Q: The target is the curli assembly protein CsgC from Hymenobacter: MKRVPLVLAALLAQPGGAFVQVPVPPCQARLELTQHDQLLTVAGHCRSTAPAPAHYRYQLLVTRQSRAGRSQNSQGGEFMLLPNQDLVLSQVRVSALAHDEYQAKLLIFDLQGQIVARDSAGQGTAMH

The starting binder is a nanobody: QVQLVESGGGLVQAGGSLRLSCAASGRTSGINSMGWFRQAPGKERDIVAAIAIYEPITYYADSVKGRFTISRDNAKNTVYLQMNSLKPEDTAVYYCNANPVGGDDDDEYLSWGQGTQVTVSS

Predicted starting complex, target first:
Amino acid sequence: MKRVPLVLAALLAQPGGAFVQVPVPPCQARLELTQHDQLLTVAGHCRSTAPAPAHYRYQLLVTRQSRAGRSQNSQGGEFMLLPNQDLVLSQVRVSALAHDEYQAKLLIFDLQGQIVARDSAGQGTAMH
Amino acid sequence: QVQLVESGGGLVQAGGSLRLSCAASGRTSGINSMGWFRQAPGKERDIVAAIAIYEPITYYADSVKGRFTISRDNAKNTVYLQMNSLKPEDTAVYYCNANPVGGDDDDEYLSWGQGTQVTVSS
Repeated sequence: MKRVPLVLAALLAQPGGAFVQVPVPPCQARLELTQHDQLLTVAGHCRSTAPAPAHYRYQLLVTRQSRAGRSQNSQGGEFMLLPNQDLVLSQVRVSALAHDEYQAKLLIFDLQGQIVARDSAGQGTAMH
Repeated sequence: QVQLVESGGGLVQAGGSLRLSCAASGRTSGINSMGWFRQAPGKERDIVAAIAIYEPITYYADSVKGRFTISRDNAKNTVYLQMNSLKPEDTAVYYCNANPVGGDDDDEYLSWGQGTQVTVSS
């Protein structure tokens, strides 16, 4: 499984007295994949790293590649996240048959439409 | 749909106390947090306090820390705002809201009550 988290950054002081100010994301996205028998559950999480409540929008996308073709399941919506909260946004459940491949993506947007956090993961016999 | 009913507002002298209540009914199982906001004349609606339903997490605006306390009774689907040491600057309409995690097919993301007036006289 592959994950591509946002990199946390910090203010750095340099010996020459110059500062490099780098962005700190306001939250962290995390996918949780759980398989029991022939059922895959994909849960999207968002954890606050901000000092105040903020509103976001999310999209959870799960694609399935099977011998019969490709399918897509999508969930999304708006939510408010409190400081120090780790919130389960939604779950997608799909059949987990042999030779199927799955790709999951979670995107978190601010209300201006900018991506502020994401995670992705795959599952199957081969990664494409 | 979620219905929210605020109560407990009124007129009070500076330094006094009030307790606001917000009862939620209807489809309450999806609510993740509830909060209190206030709007004074000519100002935007600002957050006052918020409480998570399933975690021991609260939030307070700096202007009310140490004076206001948010609490919940999950059996009654009710949140409370205890307001102590009230100041004239606290005068506003207080709104309760409920924050579910919204879906693409859900027409209602945030639910608001109709508001309750709090007036603090000097």

Where do they meet?

A: On a patch of target strands and adjoining loops. With each chain numbered sequentially, the binder's CDR2 lies against target A52, P53, L82, P83 and Q85, while CDR3 reaches target Y58, E78, F79, M80, L87 and L89. Every effect described here, like every structure, comes from a computer prediction rather than a measurement.

Q: The start is our first working design. Is it a worse binder after E55D, G102R and Y109L?

A: Yes, it is predicted to bind far worse. The shorter D55 in CDR2 loses the hydrogen bond to target Q85. In CDR3, R102 rests on target V88 instead of pairing backbones with E78, and L109 keeps target E78 but gives up tyrosine's packing and hydrogen bond with F79. The pose shifts, and no single mutation can be blamed.

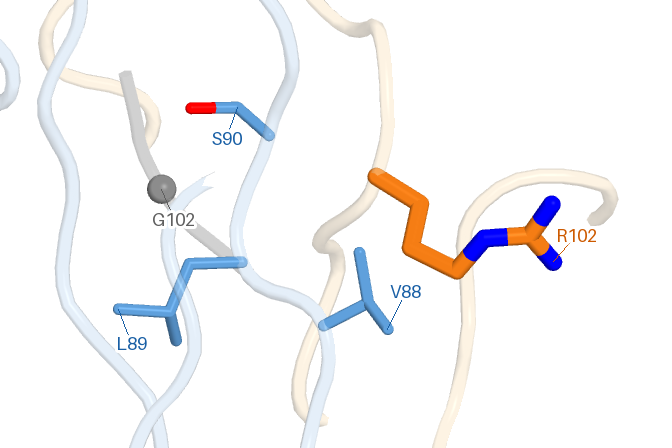
G102R near target V88, L89 and S90, with the old binder overlaid on the new pose; the old side chain is gray, the new one orange and target residues blue. These views use one predicted model apiece and draw its polar contacts as dashes; the discussion ignores those that don't recur across predictions.

Q: Would it bind better or worse after I51G and G102I?

A: Much worse, the prediction suggests. Binder I51 only grazes target L82, whereas G102 bonds to the backbone of target E78. The variant cannot be placed reliably, so any cause is a guess: a branched side chain may distort CDR3, or glycine may loosen CDR2.

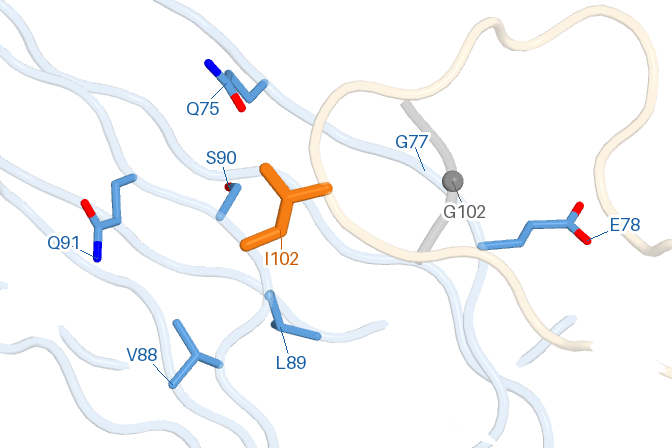
G102I, with the variant overlaid on the earlier pose, near target E78, V88 and L89.

Q: Do N32M, I57H and Y109K make it stick better?

A: No, predicted binding stays roughly where it was, and they are not kept. M32 in CDR1 retains target L87 but loses the hydrogen bond to Q85. H57 trades target L82 for N84, and K109 exchanges target F79 for a salt bridge with E78. The pose shifts, bringing binder F37 and N97 onto target H55, so gains may offset losses.

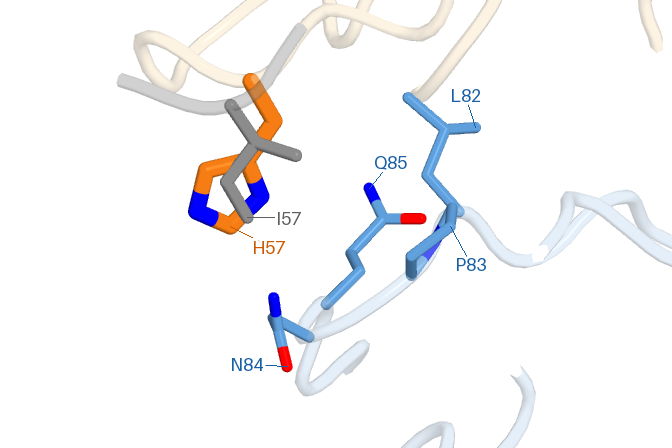
I57H beside target L82, P83, N84 and Q85.

Q: Is it a worse binder after Y59I and G102Q?

A: Yes, far worse by prediction, with no trustworthy pose. Binder Y59 covers target A52, P53 and P83, and isoleucine may be a poor substitute for an aromatic ring against prolines. Binder G102 changes too, however, so the causes are entangled.

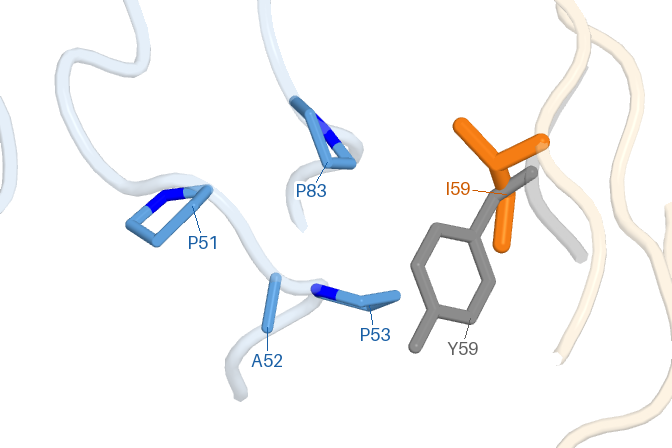
Y59I beside target P51, A52, P53 and P83.

Q: Better or worse after G103E and D104E?

A: Neither, it should be similar, and the working design stays. Binder position 103 skims target G76 before and after, while the longer E104 only just reaches target G76 and G77. Both seem peripheral.

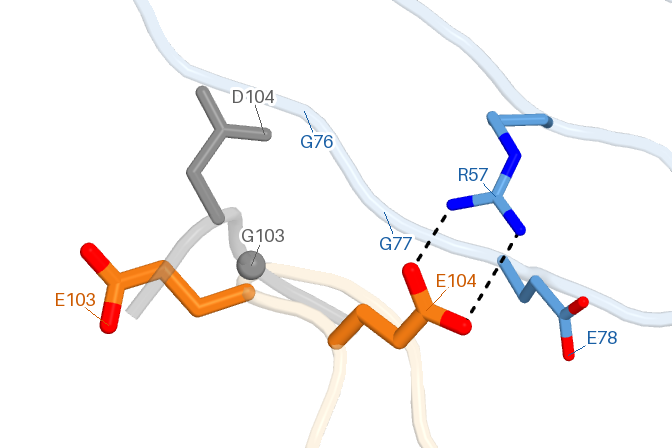
G103E and D104E near target G76, G77 and E78, with the old binder overlaid on the new pose.

Q: Do M34V, P100A and E108F improve its grip?

A: Yes, predicted binding improves, and all are carried forward. E108 has no lasting contact, but F108 settles against target F79, L87, V88 and L89, while its backbone hydrogen-bonds to target Y58 and E78. V34 merely brushes target M80, and A100 loses proline's faint contacts.

The pose shifts: binder F37 meets target H55 and M80, binder N97 bonds to H55, and binder G102 releases target E78. An aromatic ring on a hydrophobic patch is the likeliest explanation, though this step does not isolate it.

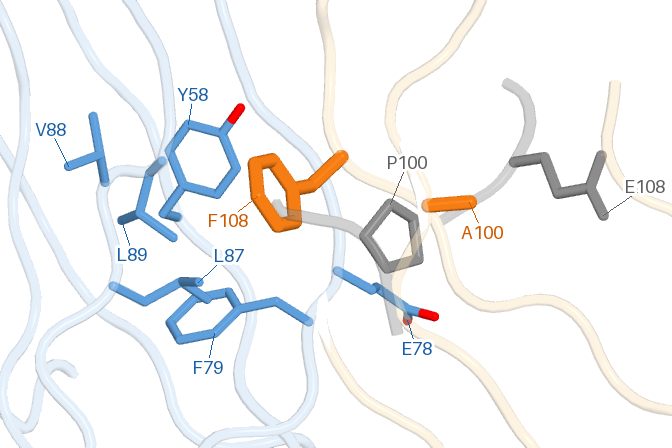
E108F and P100A near target Y58, F79, L87 and L89, with the old binder overlaid on the new pose.

Q: Is it worse than this new working design after G35V and N99L?

A: Yes, it is expected to bind worse. Binder N99 lies against target F79 and M80 and hydrogen-bonds to the M80 backbone. Leucine's side chain cannot make that bond and hardly reaches M80. V35 finds no stable partner, and binder F37 and N97 lose target H55.

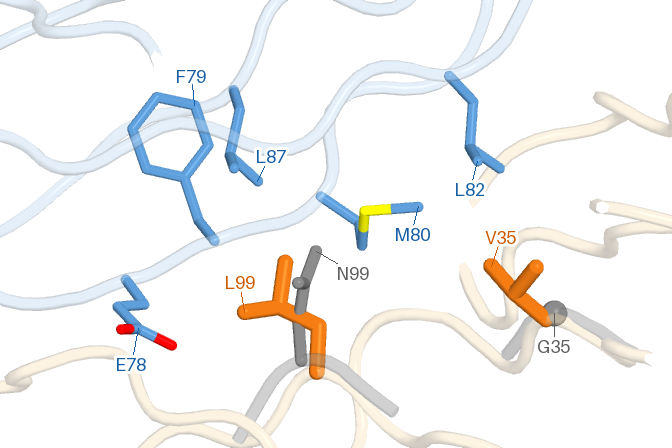
N99L and G35V near target F79, M80 and L82.

Q: Would it bind better or worse with I57D and Y109W?

A: Far worse, as modelled, and its placement is uncertain. Binder I57 rests on target L82 and Q85, where a charged aspartate may be unwelcome. Y109 by now only grazes target E78, though the bulkier tryptophan could also disturb CDR3.

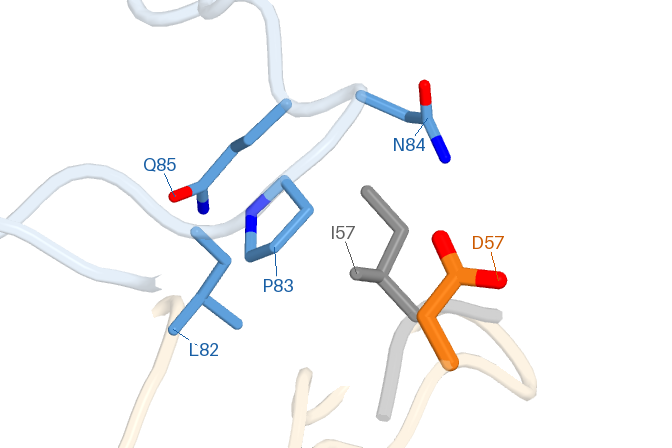
I57D beside target L82, P83, N84 and Q85.

Q: Do E55Y and D105N make it stick better?

A: No, they weaken predicted binding. Y55 loses glutamate's hydrogen bond to target Q85 and only brushes D86. Binder position 105 goes from grazing target Q75 to hydrogen-bonding with Q75, Q91 and R93. Those new bonds apparently fail to repay what is lost.

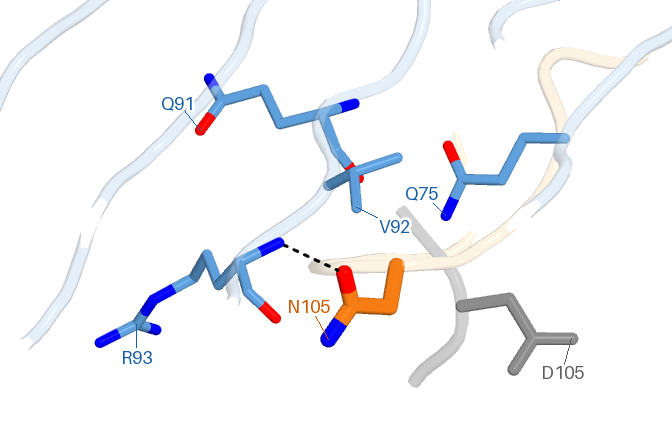
D105N near target Q75, Q91 and R93, with the old binder overlaid on the new pose.

Q: Is it a worse binder after G35A, Y59R and D107L?

A: Yes, the computed drop is large. A35 gains packing on target M80, and R59 keeps target P53 and P83 while trading A52 for a bond to the P51 backbone. L107 sits only loosely where aspartate met target G76. Elsewhere, binder F37, I57 and F108 lose contacts with target M80, Q85 and Y58, respectively. That scattered loosening may matter, but it does not clearly explain so large a drop.

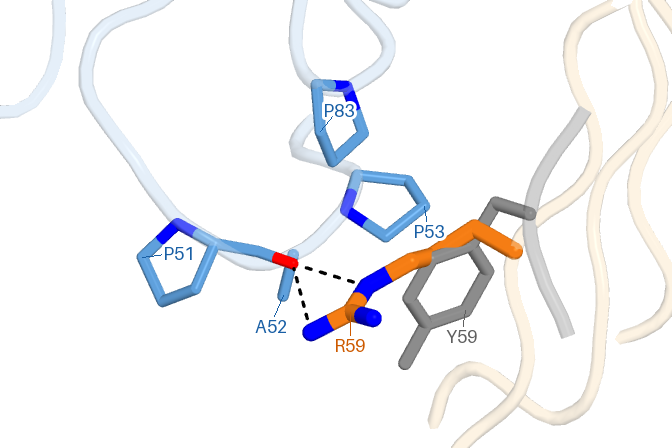
Y59R beside target P51, A52, P53 and P83.

Q: Better or worse after A50D and F108I?

A: Worse, according to the prediction. D50 still touches target L82, but puts a charge against a hydrophobic side chain. I108 keeps much of the hydrophobic patch, yet its backbone bonds to target L89 instead of Y58 and E78. Binder F37 and N97 also lose target H55. Either mutation could be responsible.

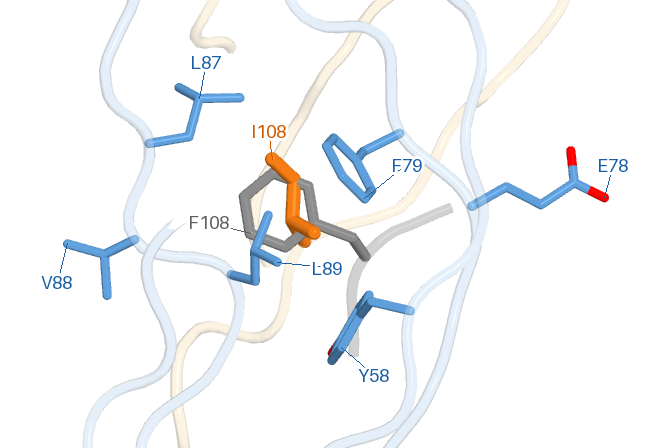
F108I among target Y58, E78, F79, L87 and L89.

Q: Do I51N, D107N and Y109P help it hold on?

A: No, modelled binding gets worse. N51 stays marginal at target L82, N107 gains hydrogen bonds to target Y58 and Q75, and P109 loses a light touch on target E78. Next door, binder F108 loses its backbone bonds and its contact with target F79. Proline, rigid and lacking a backbone NH, may spoil the pairing with this strand.

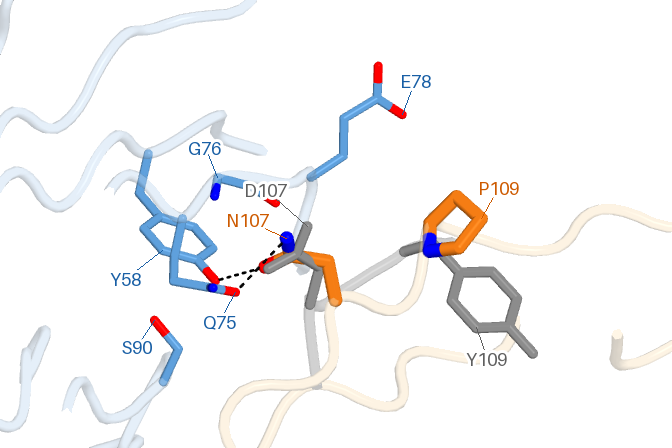
D107N and Y109P near target Y58, Q75, G76 and E78.

Q: Is it a worse binder after I57L, F108T and L110P?

A: Yes, it is predicted to be far worse. The small, polar T108 leaves the hydrophobic patch, and P110 gives up leucine's packing on target H55, E78 and F79. L57 keeps target Q85 but loses L82. In the shifted pose, binder V101 moves onto target F79 and L89, seemingly too little to compensate.

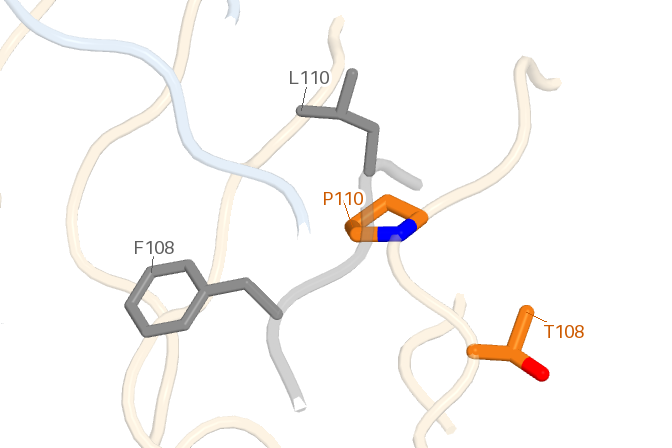
F108T and L110P, with the old binder overlaid on the new pose and no target residue near enough to draw.

Q: Would it bind better or worse after D105T and D106G?

A: Better, by prediction, and both join the working design. Before and after, binder position 105 only skims target Q75 and position 106 target S90, while binder F108 actually loses target V88. The contacts do not explain the gain. Less crowding of negative charge, or a turn eased by glycine, might.

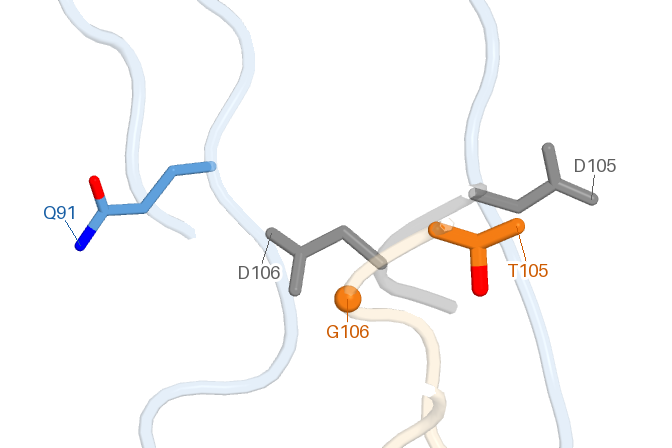
D105T and D106G near target Q91.

Q: Do G102S, G103E and F108H make it stick better?

A: Yes, computed binding improves, and they are kept. H108 preserves phenylalanine's backbone bonds and its packing on target F79, L87 and L89, adding packing on Y58 and a hydrogen bond to the V88 backbone. Histidine plausibly suits the site as a flat ring with polar atoms. Binder D107 gains target Q75, while binder N32 loses its bond to target Q85. Binder positions 102 and 103 remain without stable contacts, but could contribute through loop shape.

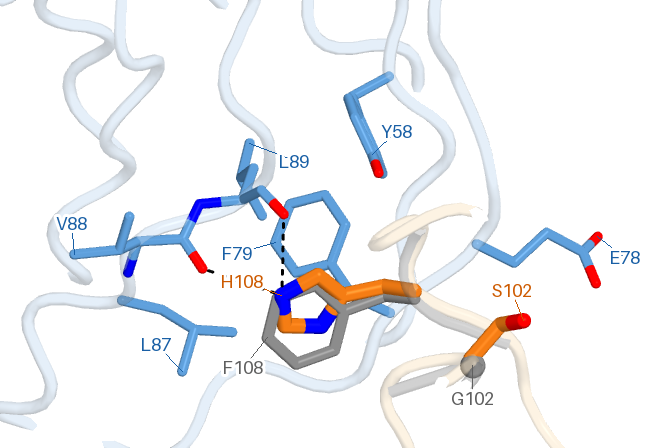
F108H and G102S with target Y58, E78, F79, L87, V88 and L89.

Q: Which design comes out best overall?

A: The one carrying M34V, P100A, G102S, G103E, D105T, D106G and E108H, predicted to bind far better than the start: QVQLVESGGGLVQAGGSLRLSCAASGRTSGINSVGWFRQAPGKERDIVAAIAIYEPITYYADSVKGRFTISRDNAKNTVYLQMNSLKPEDTAVYYCNANAVSEDTGDHYLSWGQGTQVTVSS

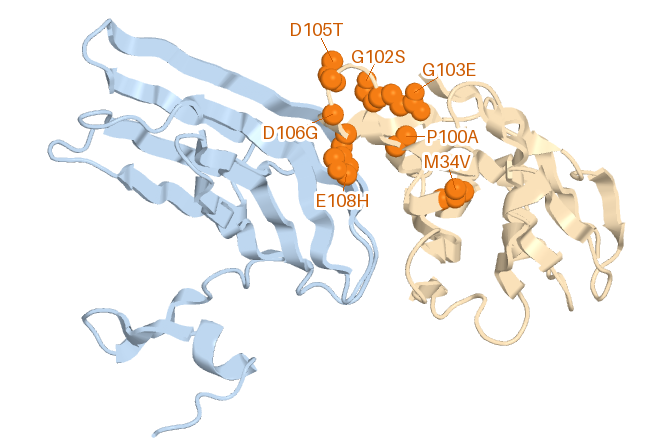
The whole final complex, with the target pale blue, the binder pale orange and side chains that differ from the start as orange spheres.

Q: What does this target want from a binder?

A: The predictions favor a flat ring at binder position 108, histidine or phenylalanine, against target F79, L87 and L89, with the CDR3 backbone paired to target E78. Around it, they favor hydrophobic binder F37, L110 and W112 on target H55, and the amides of binder N97 and N99 bonding to target H55 and the M80 backbone. In CDR2, they favor nonpolar A50 and I57 on target L82, aromatic Y59 on target P53 and P83, and E55 reaching target Q85. Neutral residues appear to suit binder positions 105 and 106.

They disfavor aspartate beside target L82, proline at binder 109 or 110, and isoleucine or threonine at 108. Larger residues at binder 102 fare badly while its backbone holds target E78, though serine is accommodated once 108 takes that role. Every step combines mutations, so each of these preferences remains an inference.